# Designing a nanobody against a TubC docking domain protein

The target is a TubC N-terminal docking domain-containing protein from Bacillaceae.

Target sequence: MISQLLNEMYHLNIQLNIKDEKISLIYEDGVLTNDLKQKIKFNKKYLMKRLVENEIAIKKGFQIYNHGDLYEYRYGLGAFIYIERDLEGKSSAWIANYAKNENKPYKVTMISSNTTFDAAFNKAAGFIDWLNKKNGRRVG

Starting nanobody, numbered sequentially along the chain: EVQLVESGGGLVQAGGSLRLSCVASGISVDNVALAWYRQPPGNERDWVATIIRRQIFYADSVKGRFTVSRDNAKNTLYLQMNSLEPEDTATYYCWDLTNEIWGQGTLVTVSS

Co-folded model of the target and the binder:
């Protein structure tokens, strides 16, 4: 739902910004129909939440796909952490390992299933923090 | 105990369609990574497709002809096979990448 709305805005070149915990829109004349304006107003709180979540994930080092439907973090050769939102608004996080030159994983470890985004993100971020601390301790 | 049981195999004419089922127990199909493999007679097992949540991956040889889906209420993974070719003849296996468990397989024979 929110990803579809953000995607609609993206294709219409409607830019959505957060400033001082408020949403502002930048757009060309005629692209913001009354129906779309009502959708944005109705979903304002959820839109703001998604943008904040995506900003936090980007700062943590995730790549983001389809406005926050999938988040990807590479921590090694063929080693990735994913966070996914489903159509019901639940999130899951997992680790996927790929063999060289393979476009499919050979191993998957689920670390969070059917939770809030915050719960899934915190588990994924915790694993990243653990990796960085462990590698820094071994190097230092 | 995790178990995977495949079914739906059989004899089908080239160009036909068939749907395979993989019924899981001991896991939820939406909480693990699952895959379909196939073993043609006298050959090694070949990867067909993998599903992780909403992410689906297909081998080039089956793209556009095969579709993976799940029914969470029935705890079942499906493989819809369309436009079948004699080269698709194989025993088809369900594989749980998360728990590393194979099913027993179901035979698909595509006649010319």
């Amino acid at each position: 739902m929110i990803s579809q709305l953000l995607n609609e805005m993206y294709h219409l070149n409607i830019q959505l910004n957060i400033k001082d915990e408020k949403i502002s829109l930048i757009y060309e004349d005629g692209v913001l129909t009354n129906d779309l304006k009502q959708k944005i107003k109705f979903n304002k709180k959820y839109l703001m939440k998604r943008l904040v979540e995506n900003e936090i994930a980007i700062k943590k080092g995730f790549q983001i796909y389809n406005h926050g439907d999938l988040y990807e973090y590479r921590y090694g050769l063929g080693a990735f952490i994913y966070i996914e939102r489903d159509l019901e608004g639940k999130s899951s996080a997992w680790i996927a390992n790929y063999a060289k030159n393979e476009n499919k994983p050979y191993k998957v470890t689920m670390i969070s299933s059917n939770t809030t985004f915050d719960a899934a993100f915190n588990k994924a971020a915790g694993f990243i923090d653990w990796l960085n601390k462990k590698n820094g301790r071994r190097v230092g | 105990e995790v178990q995977l049981v495949e079914s739906g195999g059989g004899l089908v004419q080239a160009g036909g369609s068939l749907r395979l089922s993989c019924v899981a127990s001991g896991i939820s199909v939406d909480n693990v990574a699952l895959a379909w493999y196939r073993q043609p007679p006298g050959n090694e097992r070949d990867w067909v497709a993998t599903i992780i949540r909403r992410q689906i991956f297909y081998a080039d040889s089956v793209k556009g002809r095969f579709t993976v889906s799940r029914d969470n209420a029935k705890n079942t993974l499906y493989l819809q096979m369309n436009s079948l070719e004699p080269e698709d003849t194989a025993t088809y296996y369900c594989w749980d990448l998360t728990n590393e468990i194979w099913g027993q397989g179901t035979l698909v024979t595509v006649s010319s």

Every structure and binding outcome here is computed rather than measured.

## 1. F57W

The binder's F57, in CDR2, rests against K104 and P105 in a target loop. Set against the starting design, the F57W mutant is predicted to bind far better, and it becomes the template that later substitutions build on.

W57 keeps that packing and adds a hydrogen bond to the backbone of the target's N103. Nearby, the binder's I52 reaches the target's M110. Tryptophan probably suits this loop because it offers both a broad aromatic face and a ring NH, a donor that phenylalanine lacks.

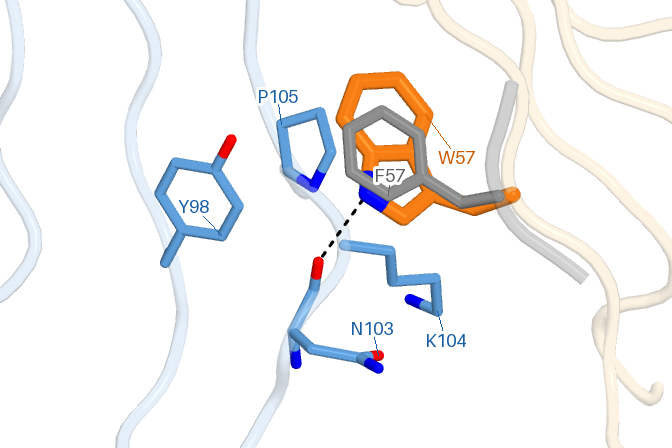
F57W beside the target's N103, K104 and P105, with the old side chain in gray, the new one in orange and target residues in blue. These views use one predicted model apiece and draw its polar contacts as dashes; the description keeps to bonds found in a majority of the models.

## 2. L97K

In CDR3, the binder's L97 lies against the target's Y106. L97K is predicted to make a much poorer binder than the template, which stays as it is.

No reliable complex emerges, so there are no new contacts to inspect. A plausible reason is that lysine replaces a compact, greasy contact with a flexible, charged chain, close to the target's own positive K107.

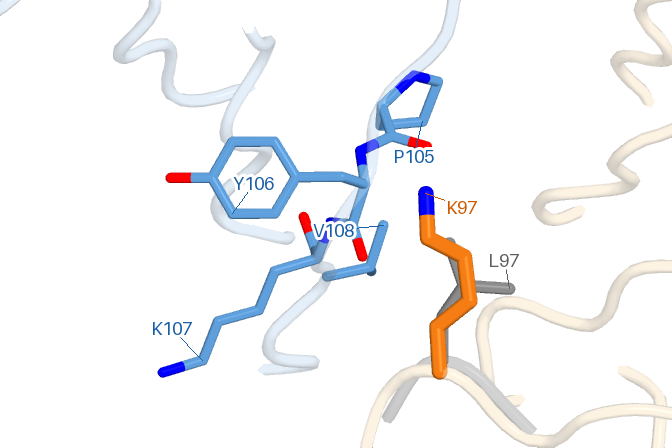
L97K laid onto the template's pose, near the target's Y106 and K107.

## 3. T50W

The binder's T50, in CDR2, only grazes the target's K104 and P105. The modeling suggests that T50W greatly loosens binding, so the template keeps its threonine.

This mutant cannot be placed on the target with confidence. The gap beside the loop is probably too small for tryptophan's double ring.

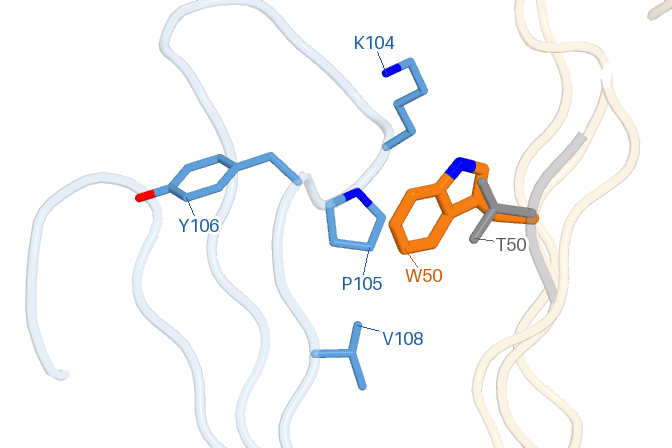
T50W with the target's K104, P105, Y106 and V108.

## 4. N31I

In the template, N31 of CDR1 hydrogen bonds to the target's S113. With N31I, the binder is expected to hold the target much more loosely, and the substitution is dropped.

I31 still touches S113, but its hydrocarbon side chain cannot hydrogen bond. The binder's I52 also loses the target's M110, while its R53 gains packing on the target's E84. The likely lesson is that simple contact is a poor replacement for a polar partner at this serine.

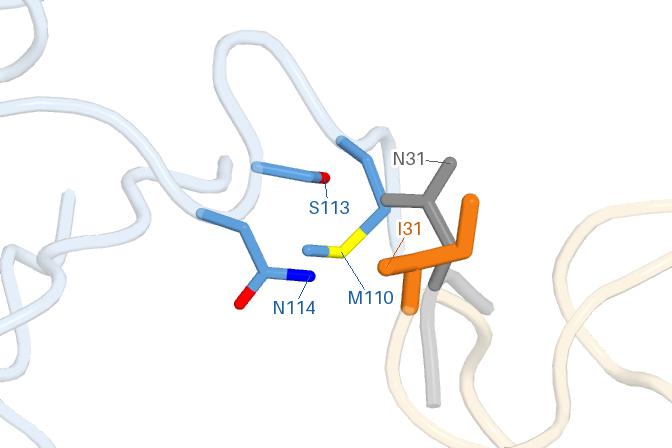
N31I near the target's M110, S113 and N114.

## 5. I52F

The binder's I52, in CDR2, sits on a hydrophobic patch formed by the target's W94, V108 and M110. After I52F, the modeled interface is plausibly less stable than the template's, so isoleucine stays.

F52 touches the same patch, but its neighbors rearrange. The binder's N31 loses its hydrogen bond to the target's S113, and its R53 loses both a salt bridge to D86 and packing on S92. The target's E84 gains packing from R53 and a salt bridge from the binder's R54, apparently too little to compensate. The ring may fit the patch only by displacing the residues around it.

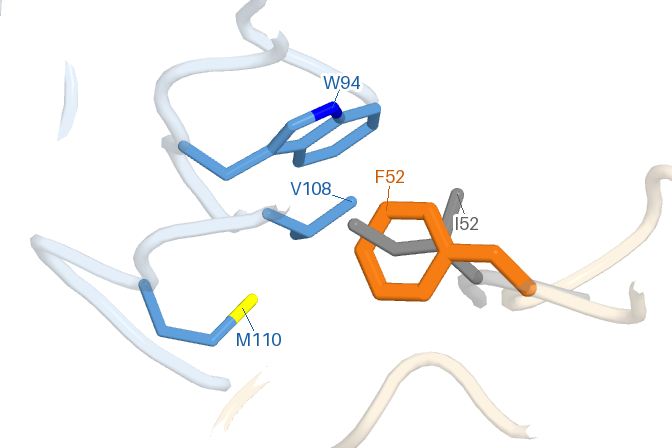
I52F against the target's W94, V108 and M110.

## 6. L97Y

L97Y puts an aromatic ring where the binder's leucine meets the target's Y106. Predicted binding goes down relative to the template, and the mutant is set aside.

Y97 itself looks well connected: it packs along the target from P105 to V108 and hydrogen bonds to the P105 backbone. Elsewhere, though, the binder's W57 loses its bond to N103 and its packing on K104, and the binder's N31 now merely touches S113. The larger side chain seems to win local contacts at the expense of more useful ones.

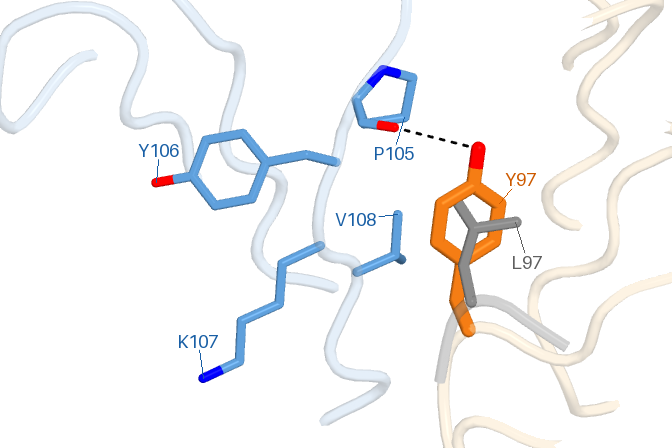
L97Y alongside the target's P105, Y106, K107 and V108.

## 7. I52L

I52L keeps the size of the binder residue on the target's W94, V108 and M110, but moves its branch point. Compared with the template, this mutant's predicted binding is inferior, and it is not kept.

L52 holds W94 and V108 but misses M110. The binder's N31 switches its hydrogen bond from the target's S113 to N114, and its R53 trades D86 and S92 for packing on E84. Phenylalanine disturbed the same neighbors, which suggests that isoleucine's particular shape, branched close to the backbone, helps seat this part of the binder.

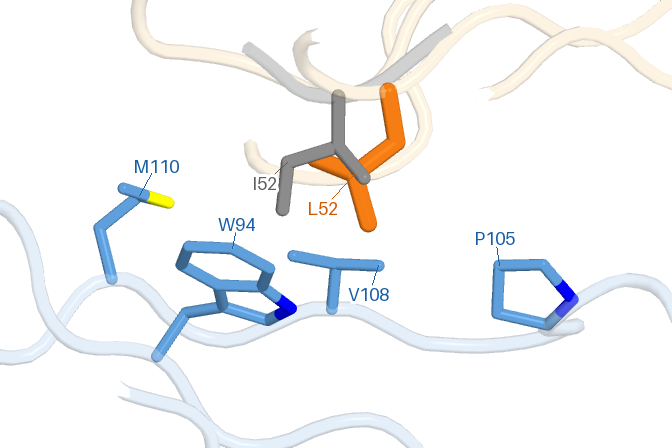
I52L with the target's W94, P105, V108 and M110.

## 8. A33M

The binder's A33, in CDR1, sets its methyl group against the target's V108. A33M is predicted to leave the binder far weaker than the template, so alanine remains.

The prediction gives no dependable binding mode. Methionine is chemically a reasonable partner for valine, so size is the likelier problem: where an alanine already reaches the target, a long side chain may have nowhere to go.

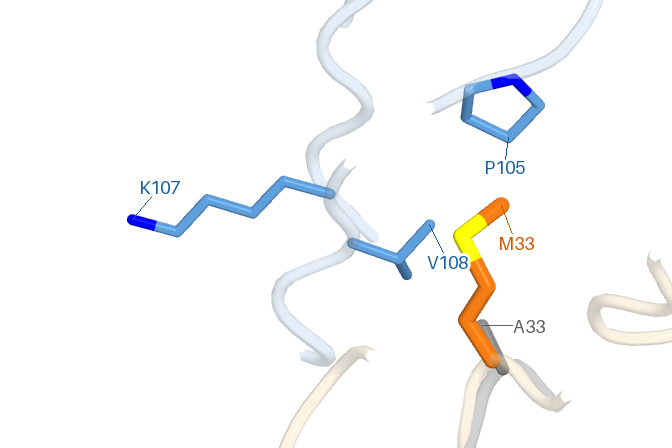
A33M superimposed on the template's pose, near the target's P105, K107 and V108.

## 9. N31Y

N31Y swaps the binder's small amide, hydrogen bonded to the target's S113, for a ring with a hydroxyl. The calculation points to much looser binding than the template's, and the substitution is discarded.

No convincing complex forms in the model. Tyrosine can hydrogen bond, but its hydroxyl sits much farther from the backbone. Taken with N31I, this suggests that the position needs a side chain that is both short and polar.

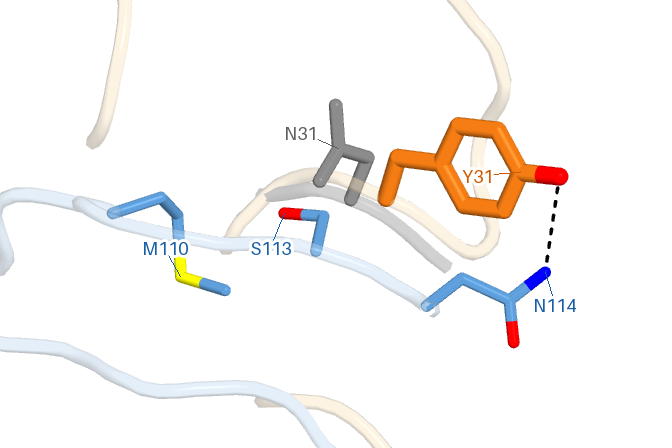
N31Y beside the target's M110, S113 and N114.

## 10. T98F

The binder's T98, in CDR3, hydrogen bonds to the target's backbone at V108. Carrying T98F, the binder is expected to bind far more weakly, so the template is unchanged.

The mutant's position on the target is too uncertain to read contacts from. Phenylalanine removes the hydroxyl and adds bulk next to a target strand. Either could be responsible, and this mutant cannot separate the two.

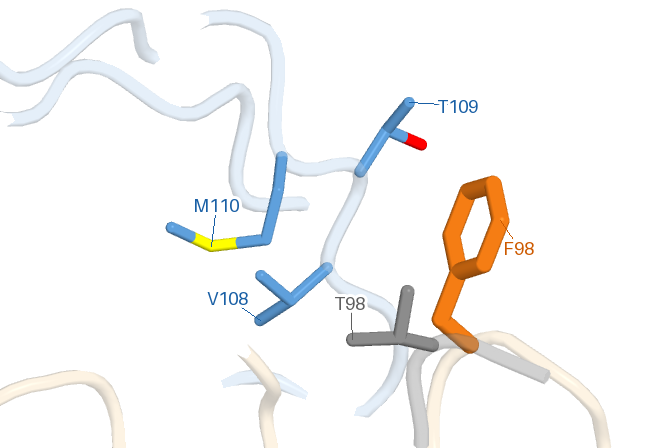
T98F laid onto the template's pose, next to the target's V108, T109 and M110.

## 11. L97G

L97G removes the binder side chain that covers the target's Y106. The computed interface is plausibly much less stable than the template's, and leucine is retained.

The model finds no trustworthy pose. Glycine offers nothing to pack on the tyrosine and may also make CDR3 floppier. With lysine and tyrosine also falling short, a medium-sized hydrophobic residue appears to be the best match.

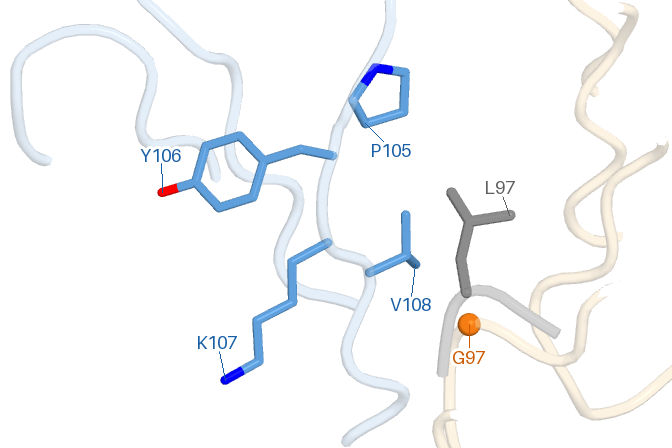
L97G near the target's P105, Y106, K107 and V108.

## 12. T50V

T50V exchanges a hydroxyl for a methyl on the binder residue that just brushes the target's K104 and P105. Predicted binding goes up, and this mutant, carrying F57W/T50V, becomes the template.

V50 now packs properly on both residues. Valine has nearly the shape of threonine, but is probably a better partner for the proline ring and the hydrocarbon stretch of the lysine. Read alongside T50W, the result suggests that this spot welcomes hydrophobicity only in a small side chain.

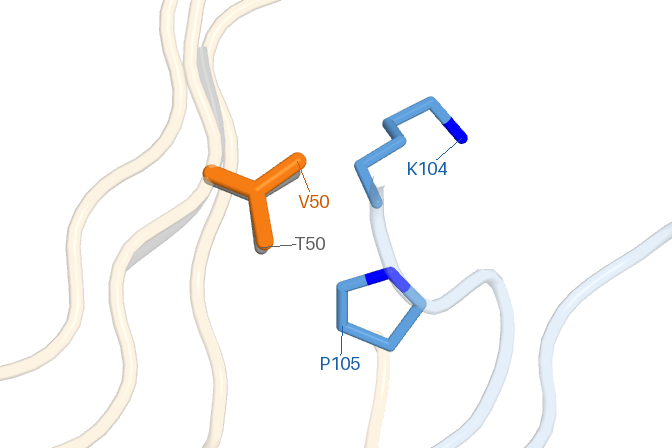
T50V facing the target's K104 and P105.

## 13. R53K

The binder's R53, in CDR2, forms a salt bridge with the target's D86, packs on S92 and W94, and hydrogen bonds to N114. Set against the template, R53K is predicted to give superior binding, and it is carried forward with F57W/T50V.

K53 gives up the salt bridge but keeps the packing, and it hydrogen bonds to the target's S92, S113 and N114. The binder's D30 also gains a hydrogen bond to N114. Lysine's compact amino group may fit this polar cluster better than arginine's wide, flat tip, enough to outweigh the lost ion pair.

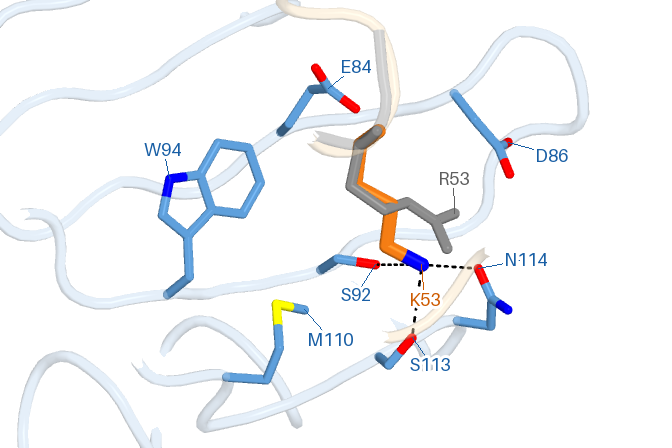
R53K among the target's D86, S92, W94, S113 and N114.

## 14. A33E

A33E places an acidic side chain where the binder's alanine touches the target's V108. It is predicted to make a far poorer binder than the template and is left behind.

The complex cannot be modeled with confidence. Burying a charge against valine would be costly, but uncharged methionine also fared badly, so lack of room is the simplest explanation for both.

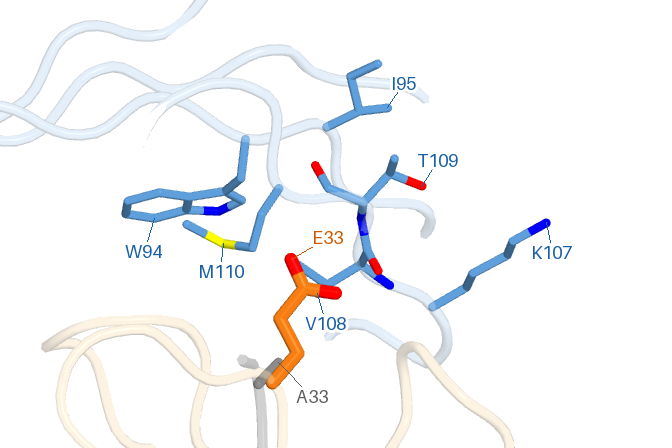
A33E overlaid on the template's pose, near the target's W94, V108 and M110.

## 15. R54H

The binder's R54, in CDR2, packs on the target's E84, D86 and L87. It also hydrogen bonds to the target's R85 backbone and, through its own backbone, to E84. The modeled complex suggests that R54H leaves binding about the same, so the template keeps arginine.

H54 preserves the backbone bond to E84 and the packing on E84 and D86. It adds another hydrogen bond to E84 but lets go of R85 and L87. Meanwhile, the binder's L97 gains contact with the target's K107, and its K53 loses the bond to S92. These gains and losses seem to cancel.

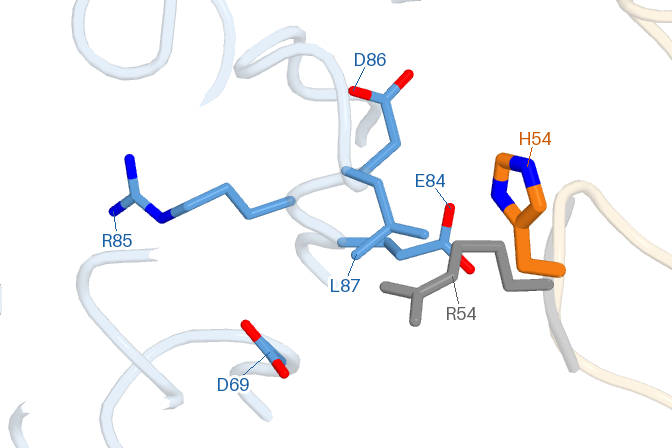
R54H beside the target's E84, R85, D86 and L87.

## What this target wants from a binder

The best design overall is T50V/R53K/F57W. It has a confidently modeled interface and is predicted to bind far better than the starting nanobody.

Final sequence: EVQLVESGGGLVQAGGSLRLSCVASGISVDNVALAWYRQPPGNERDWVAVIIKRQIWYADSVKGRFTVSRDNAKNTLYLQMNSLEPEDTATYYCWDLTNEIWGQGTLVTVSS

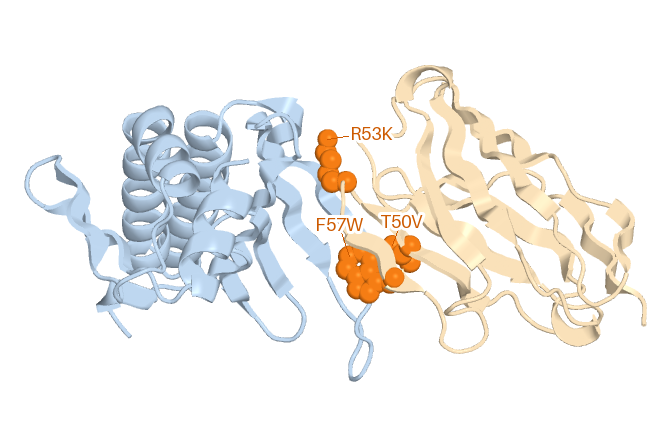
The whole final complex, with the target in pale blue, the binder in pale orange and the side chains that differ from the start as orange spheres.

CDR2 carries much of the interface. At the target's N103–P105 loop, the predictions favor an aromatic hydrogen bond donor at binder position 57 and a small hydrophobic residue at 50, alongside the framework's W47. On the target's W94/V108/M110 patch, they prefer isoleucine at 52 to leucine or phenylalanine. Binder position 33 appears to need alanine's small size against V108, while 97 does best with leucine on Y106.

Around the target's S92, S113 and N114, the predictions favor well-placed hydrogen bonds from the binder's K53, N31 and D30. Threonine at binder position 98 is worth keeping for its bond to the V108 backbone. Position 54 accepts arginine or histidine near the target's E84, which the binder's untested Q55 also engages.

The predictions argue against bulk at binder positions 31, 33, 50, 52 and 98, against losing the polar group at 31, and against lysine, tyrosine or glycine at 97. They favor modest changes that improve a local fit while leaving the neighboring contacts in place.